The binder in this exercise covered a surface of strands and loops, with a small stretch of helix, on a GreA/GreB family elongation factor from a Pseudomonadota bacterium.

Target sequence: MDKQKLVGQILTELTVKYETLCQAAKASHDIATHEDSKAENEYDTRGLEASYLAGAQSKRAIELEQAISIYKTLKIKDFGPEDSIDLTALVELESEGRNSFYFIGPEGGGMKLHQEGETVVVITPESPLGKSLMEKEIDDDVEVTKGIAMKSYSIVDLY

The binder was a helical miniprotein of 88 residues that initially had no reliable placement on the target.

Starting sequence: RRRRRRRRRRRRRRVAQQIVRIILASDLDDETLETIIDILEILIAFLRRRIQELTSSGTASSTEIQILRAILQFLQDIRDALFESGIR

Predicted complex (target, then binder):
């Protein structure tokens, strides 16, 4: 797998979401401020609802813009078998006989990427799984909990 | 043949995935999600133990045990999906 390509896929997905959200926020703003959307009776809240939605959409768009900026300047490290897991690591984990791939990125946790028939899930260092993996090495075992549930993983490979 | 069993498994997984999507789309806080996972773990453990007891005693029909195993797998699918979403 090619980490430069994975980051490119992340940027593409973030950019599409950003552009979509900007278009939605503009549409909501146009509804909220358009002369024809004046309150025609005291029960007509369409302008007010559109104004609230436009604000919320703009805030999320700003968050996406910040994530895109972070990824554009991100330095991708190469990891060897003696290295400790850190930001930009691509980690192969094994649990219950199944292998899975995770990319440790600064933003976009939960995003699913596909490369060469494999699914890669983005996780952040602050997520439960990401926290458990930071500073670990190949052949280490980690446990992750949510409530009383737990799952064990073995670190198989690092790139 | 095996076609009918395969269709039933695929349908159950699809329904489980729909339930998970509804739960996740409900914008539940972490504490509520953890509570749901905890309840599922308790139900799964209870059902696993009950199936083991019925299987060992030989007092339940094969059909009854198969139904209980299907319910068990359904709950495990939901629990697994919610857990994976909560740790990523």
């Amino acid at each position: 797998m090619d980490k430069q390509k994975l980051v490119g896929q992340i940027l593409t997905e973030l950019t599409v979401k950003y552009e979509t959200l900007c278009q939605a926020a503009k549409a909501s703003h146009d509804i909220a401020t358009h002369e024809d959307s004046k309150a025609e009776n005291e029960y007509d809240t369409r302008g007010l609802e559109a104004s609230y939605l436009a604000g919320a959409q703009s805030k999320r768009a700003i968050e996406l813009e910040q994530a895109i900026s972070i990824y554009k300047t991100l330095k991708i490290k190469d990891f060897g078998p003696e290295d400790s897991i850190d930001l930009t690591a691509l980690v192969e984990l094994e649990s219950e006989g199944r292998n899975s791939f995770y990319f440790i990125g600064p933003e976009g946790g939960g995003m699913k990427l596909h490369q060469e028939g494999e699914t890669v899930v983005v996780i952040t260092p602050e997520s439960p799984l990401g926290k458990s993996l930071m500073e670990k090495e190949i052949d280490d075992d980690v446990e992750v909990t949510k409530g009383i549930a737990m799952k064990s993983y073995s670190i198989v490979d690092l790139y | 043949r095996r076609r009918r069993r395969r269709r039933r498994r695929r349908r159950r997984r699809r329904v489980a995935q729909q339930i998970v999507r509804i739960i996740l789309a409900s914008d539940l806080d972490d504490e509520t999600l953890e509570t749901i996972i905890d309840i599922l773990e308790i139900l799964i453990a209870f059902l696993r133990r009950r199936i083991q007891e019925l299987t060992s005693s030989g007092t339940a029909s094969s059909t009854e045990i198969q139904i209980l195993r299907a319910i068990l797998q359904f709950l495990q699918d939901i629990r697994d999906a919610l857990f994976e979403s909560g740790i990523r």

All structures and effects described here came from computation, not from experiment. Each mutant was compared with the parent sequence, meaning the best design up to that point.

## Mutant 1: D38V and I87V

Together, D38V in helix 2 and I87V in helix 3 weakened predicted binding. Neither parent nor mutant settled convincingly on the target, so contacts could not explain the difference. The starting sequence remained the parent.

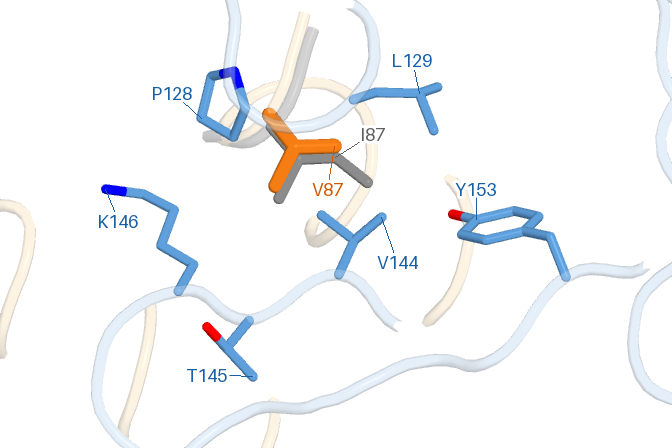
I87V near target P128, L129 and V144, with the old side chain in gray, the new one in orange and target residues in blue. These views use one predicted model apiece and draw its polar contacts as dashes; the text goes by what most predictions agree on, which may be fewer bonds.

## Mutant 2: E34K and E84Q

With E34K and E84Q, predicted binding was weaker. The pair reversed a charge in helix 2 and removed one in helix 3, but the placement stayed too uncertain to interpret. Both were dropped.

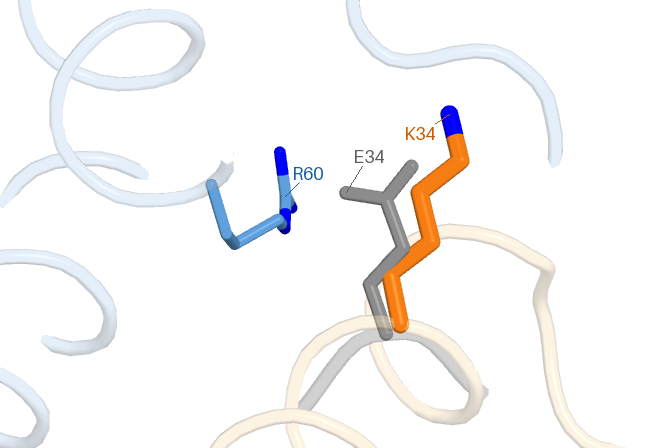
E34K near target R60, with the old binder laid onto the new pose.

## Mutant 3: E84D and G86L

The helix 3 substitutions E84D and G86L strengthened predicted binding. A credible complex now appeared, in which D84 formed a salt bridge with the target's K151 and L86 lay against the target's K146. Leucine favors a helix more than glycine does and can pack along lysine's hydrocarbon stem, though either substitution could have driven the gain. This mutant became the parent sequence.

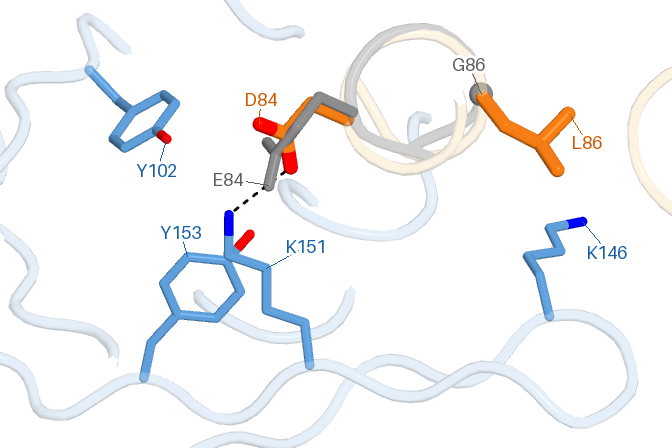
E84D and G86L with target Y102, K146, K151 and Y153.

## Mutant 4: R88A

Predicted binding was weaker after R88A. The binder's terminal arginine, in a loop, had hydrogen-bonded to the target's Y102 and rested against that ring, V121 and I123. With alanine the placement became uncertain, suggesting that the long side chain had helped anchor the binder. R88 was kept.

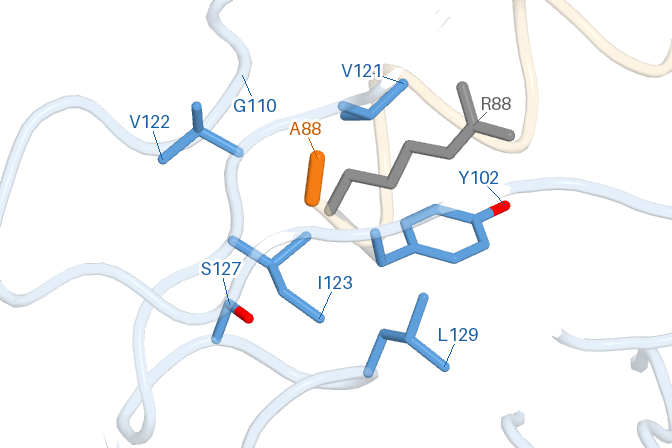
R88A with target residues including Y102, V121 and I123.

## Mutant 5: D84L and I87V

Combining D84L with I87V gave stronger predicted binding. Position 84 exchanged its salt bridge to the target's K151 for packing on Y102 and V121, a patch suited to a nonpolar side chain. V87 no longer reached the target's Y153, but preserved the contacts with P128, L129 and V144, including a backbone-to-backbone hydrogen bond with L129.

The binder also shifted. Its D30 paired with target K146 and its E34 met target I148, while D38 lost a hydrogen bond to the I148 backbone. Binder E41 left target I148 and A149 and approached the like-charged E96. With so much moving, neither substitution could be credited alone. Both were carried forward.

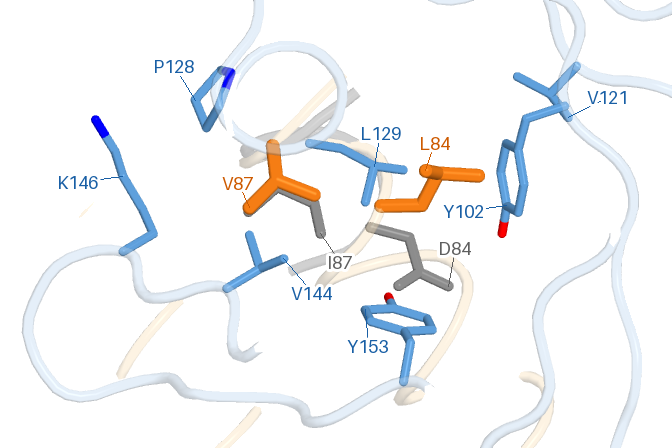
D84L and I87V with target residues including Y102, V121, P128, L129 and V144.

## Mutant 6: F83M and L84I

F83M and L84I made predicted binding far weaker. In the parent, F83 had nestled among the target's V144, A149, M150 and K151, with L84 on Y102 and V121. The mutant had no dependable placement. Both new residues were still hydrophobic, so shape probably mattered: methionine lacks the flat ring, and isoleucine branches closer to the backbone than leucine. Their effects were not separated, and both were discarded.

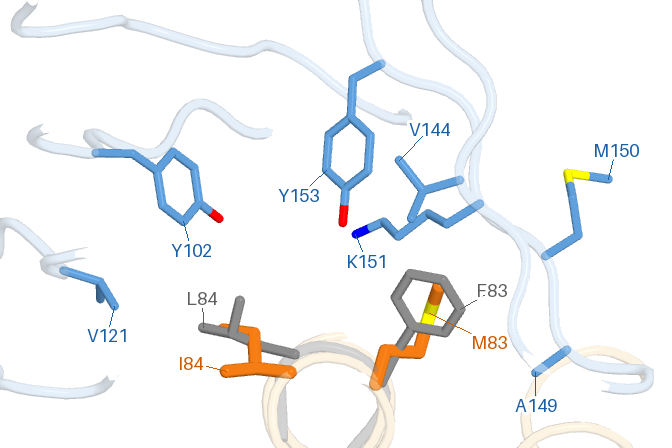
F83M and L84I, laid onto the earlier pose, with target residues including Y102, V121, V144 and M150.

## Mutant 7: E34R and D38A

Predicted binding weakened with E34R and D38A. Both original helix 2 residues had leaned on the target's I148. R34 lay instead along K146, G147 and A149, and A38 only grazed I148. Lost packing, or a positive charge beside the target's lysine, might have been responsible. The parent was unchanged.

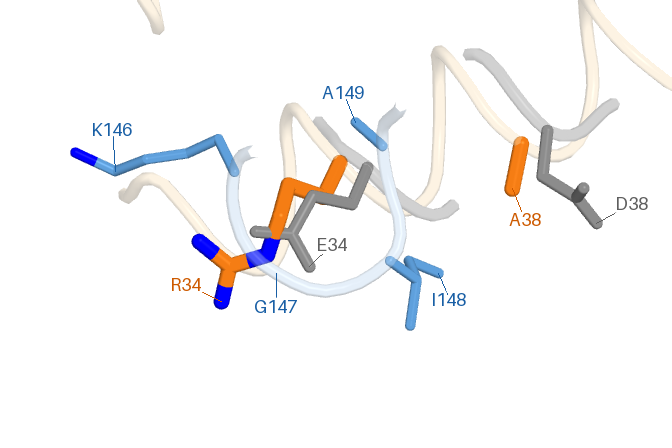
E34R and D38A beside target K146, G147, I148 and A149.

## Mutant 8: D38V

On its own, D38V produced stronger predicted binding. Valine packed on the target's I148 as aspartate had, probably making a better partner for that nonpolar side chain. Binder E34 also gained a salt bridge with target K146 and packing on K146 and A149, while binder E41 was no longer close to target E96.

D38V was retained. The parent sequence now held both substitutions from mutant 1, showing how an outcome can depend on the surrounding sequence.

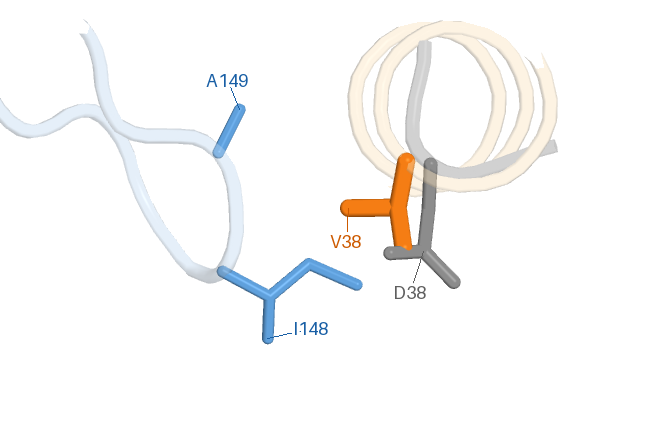
D38V beside target I148 and A149.

## Mutant 9: Q18R

Q18R left predicted binding essentially unchanged. Neither side chain at this helix 1 position made a lasting contact with the target, and Q18 stayed.

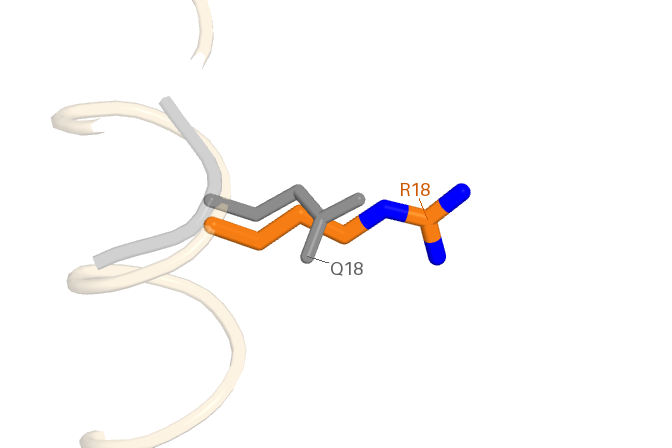
Q18R, with no target residue close enough to be drawn.

## Mutant 10: D77H

The helix 3 substitution D77H led to weaker predicted binding. Aspartate had formed a salt bridge with the target's R98, whereas histidine, usually uncharged, scarcely reached it. Binder Q76 also lost its contacts with target E96 and R98, and binder E34 lost its salt bridge to K146, although D30 gained packing there. The acid appeared to support more than its own pairing, and it was kept.

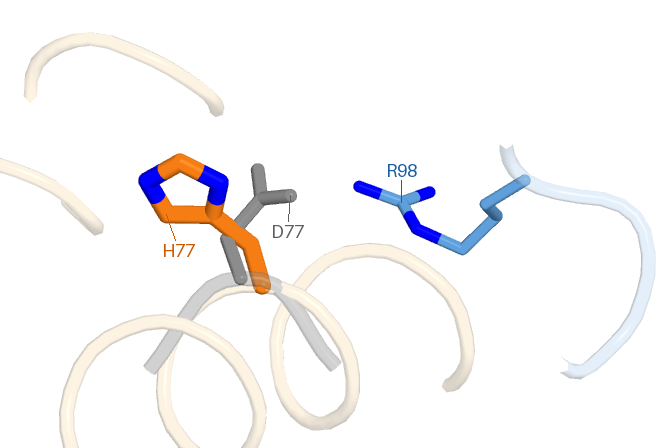
D77H beside target R98.

## Mutant 11: D30M

Predicted binding was weaker for D30M. The helix 2 aspartate had paired with the target's K146, which methionine merely brushed. Binder E34 also lost its hold on K146 and A149, suggesting that the two acids worked together around that lysine. D30 remained.

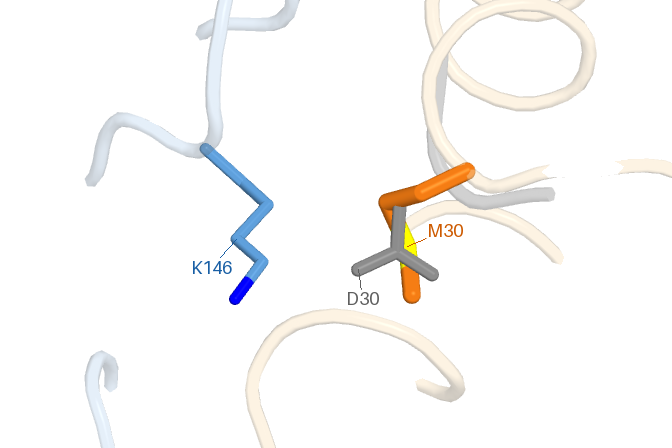
D30M beside target K146.

## Mutant 12: E41Q

E41Q strengthened predicted binding. The helix 2 glutamate had hardly touched the target's M150, but glutamine hydrogen-bonded to its backbone. The two side chains are similar in size, yet the amide can donate a hydrogen bond and costs less to bury, which plausibly explained the gain. This mutant became the parent sequence.

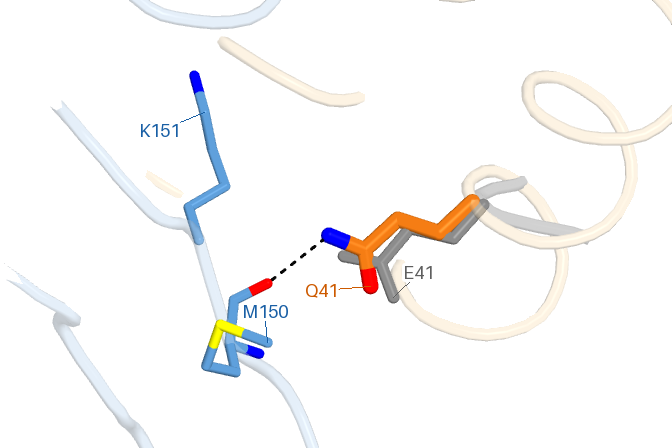
E41Q beside target M150 and K151.

## Mutant 13: A25G and R50Q

Predicted binding stayed about the same with A25G in helix 1 and R50Q in helix 2. Neither position engaged the target consistently before or after, and neither substitution was adopted.

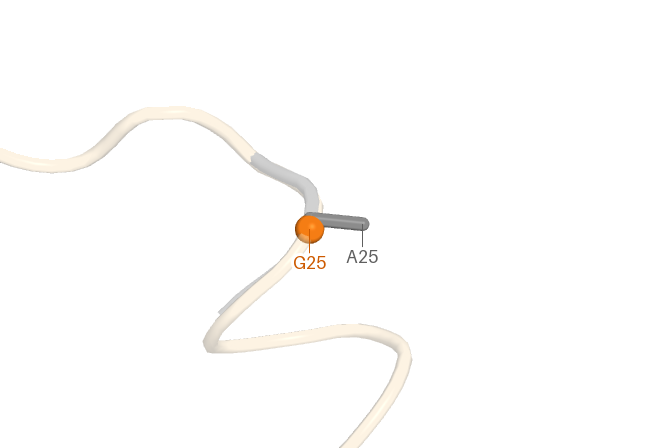
A25G, with no target residue near enough to be drawn.

## Mutant 14: I37V

I37V made little difference to predicted binding. The smaller helix 2 side chain still rested on the target's A149, although binder E34 lost contact with target G147. Isoleucine's extra carbon seemed dispensable, but the parent kept I37.

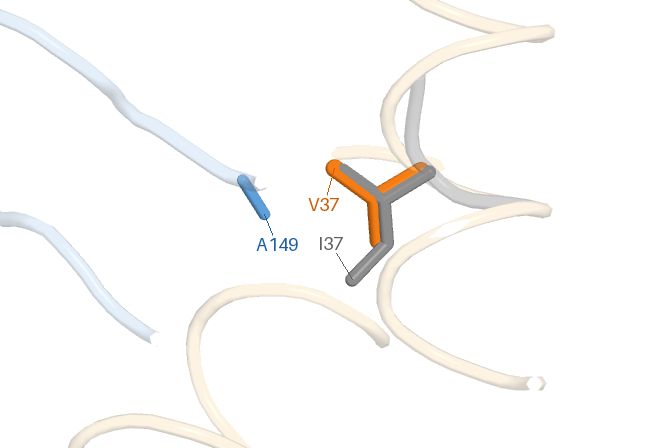
I37V beside target A149.

## Mutant 15: E34W and Q76K

With E34W and Q76K, predicted binding became much weaker. E34 had formed a salt bridge with the target's K146 and packed along K146, G147 and A149. In helix 3, Q76 had hydrogen-bonded to target E96 and leaned on R98. The mutant could not be placed reliably. A bulky ring replacing the acid, or a lysine beside the target's arginine, could have been the cause. Neither was kept.

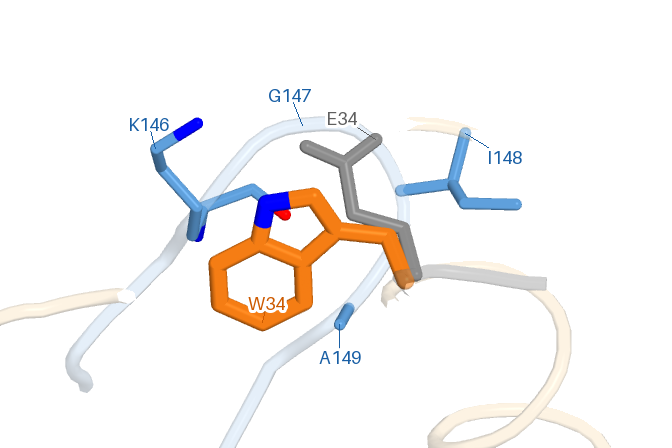
E34W, laid onto the earlier pose, beside target K146, G147, I148 and A149.

## What the target wanted

Mutant 12 was the best design overall, carrying D38V, E41Q, E84L, G86L and I87V relative to the start. Its predicted binding was far stronger, and its interface was modelled with confidence.

Final sequence: RRRRRRRRRRRRRRVAQQIVRIILASDLDDETLETIIVILQILIAFLRRRIQELTSSGTASSTEIQILRAILQFLQDIRDALFLSLVR

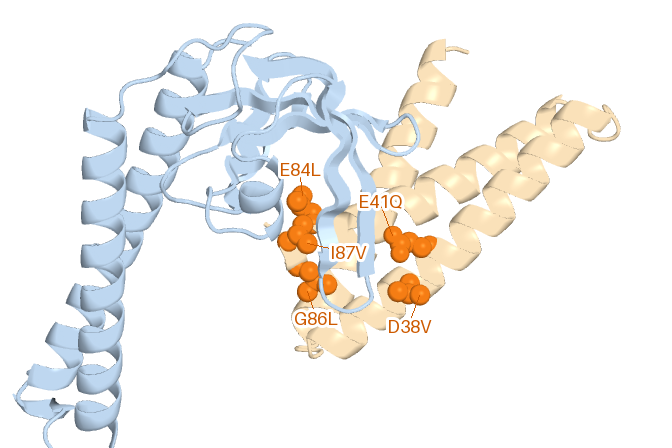
The final complex, with the target in pale blue, the binder in pale orange and side chains that differ from the start as orange spheres.

The predictions favored nonpolar packing at the end of binder helix 3: aromatic F83 against target V144 and M150, L84 on Y102 and V121, L86 on K146, and V87 on P128 and L129. They also preferred arginine to alanine at binder position 88, which finally contacted target G110. In helix 2, they favored small branched side chains at 37 and 38, facing target A149 and I148, and a neutral amide at 41 for the M150 backbone.

Around this packing, the modelled interface matched charges. Binder D30 and E34 paired with target K146, and binder D77 with R98, while Q76 hydrogen-bonded to target E96. Binder D80 bridged target R98 and K151, and binder R48 and R79 paired with E96, though these three positions were never varied.

The predictions argued against removing the acids at binder positions 30 and 77, shortening R88, or making the paired substitutions tried at 83 and 84, 34 and 38, or 34 and 76. Changes away from the interface, at 18, 25 and 50, offered no predicted benefit.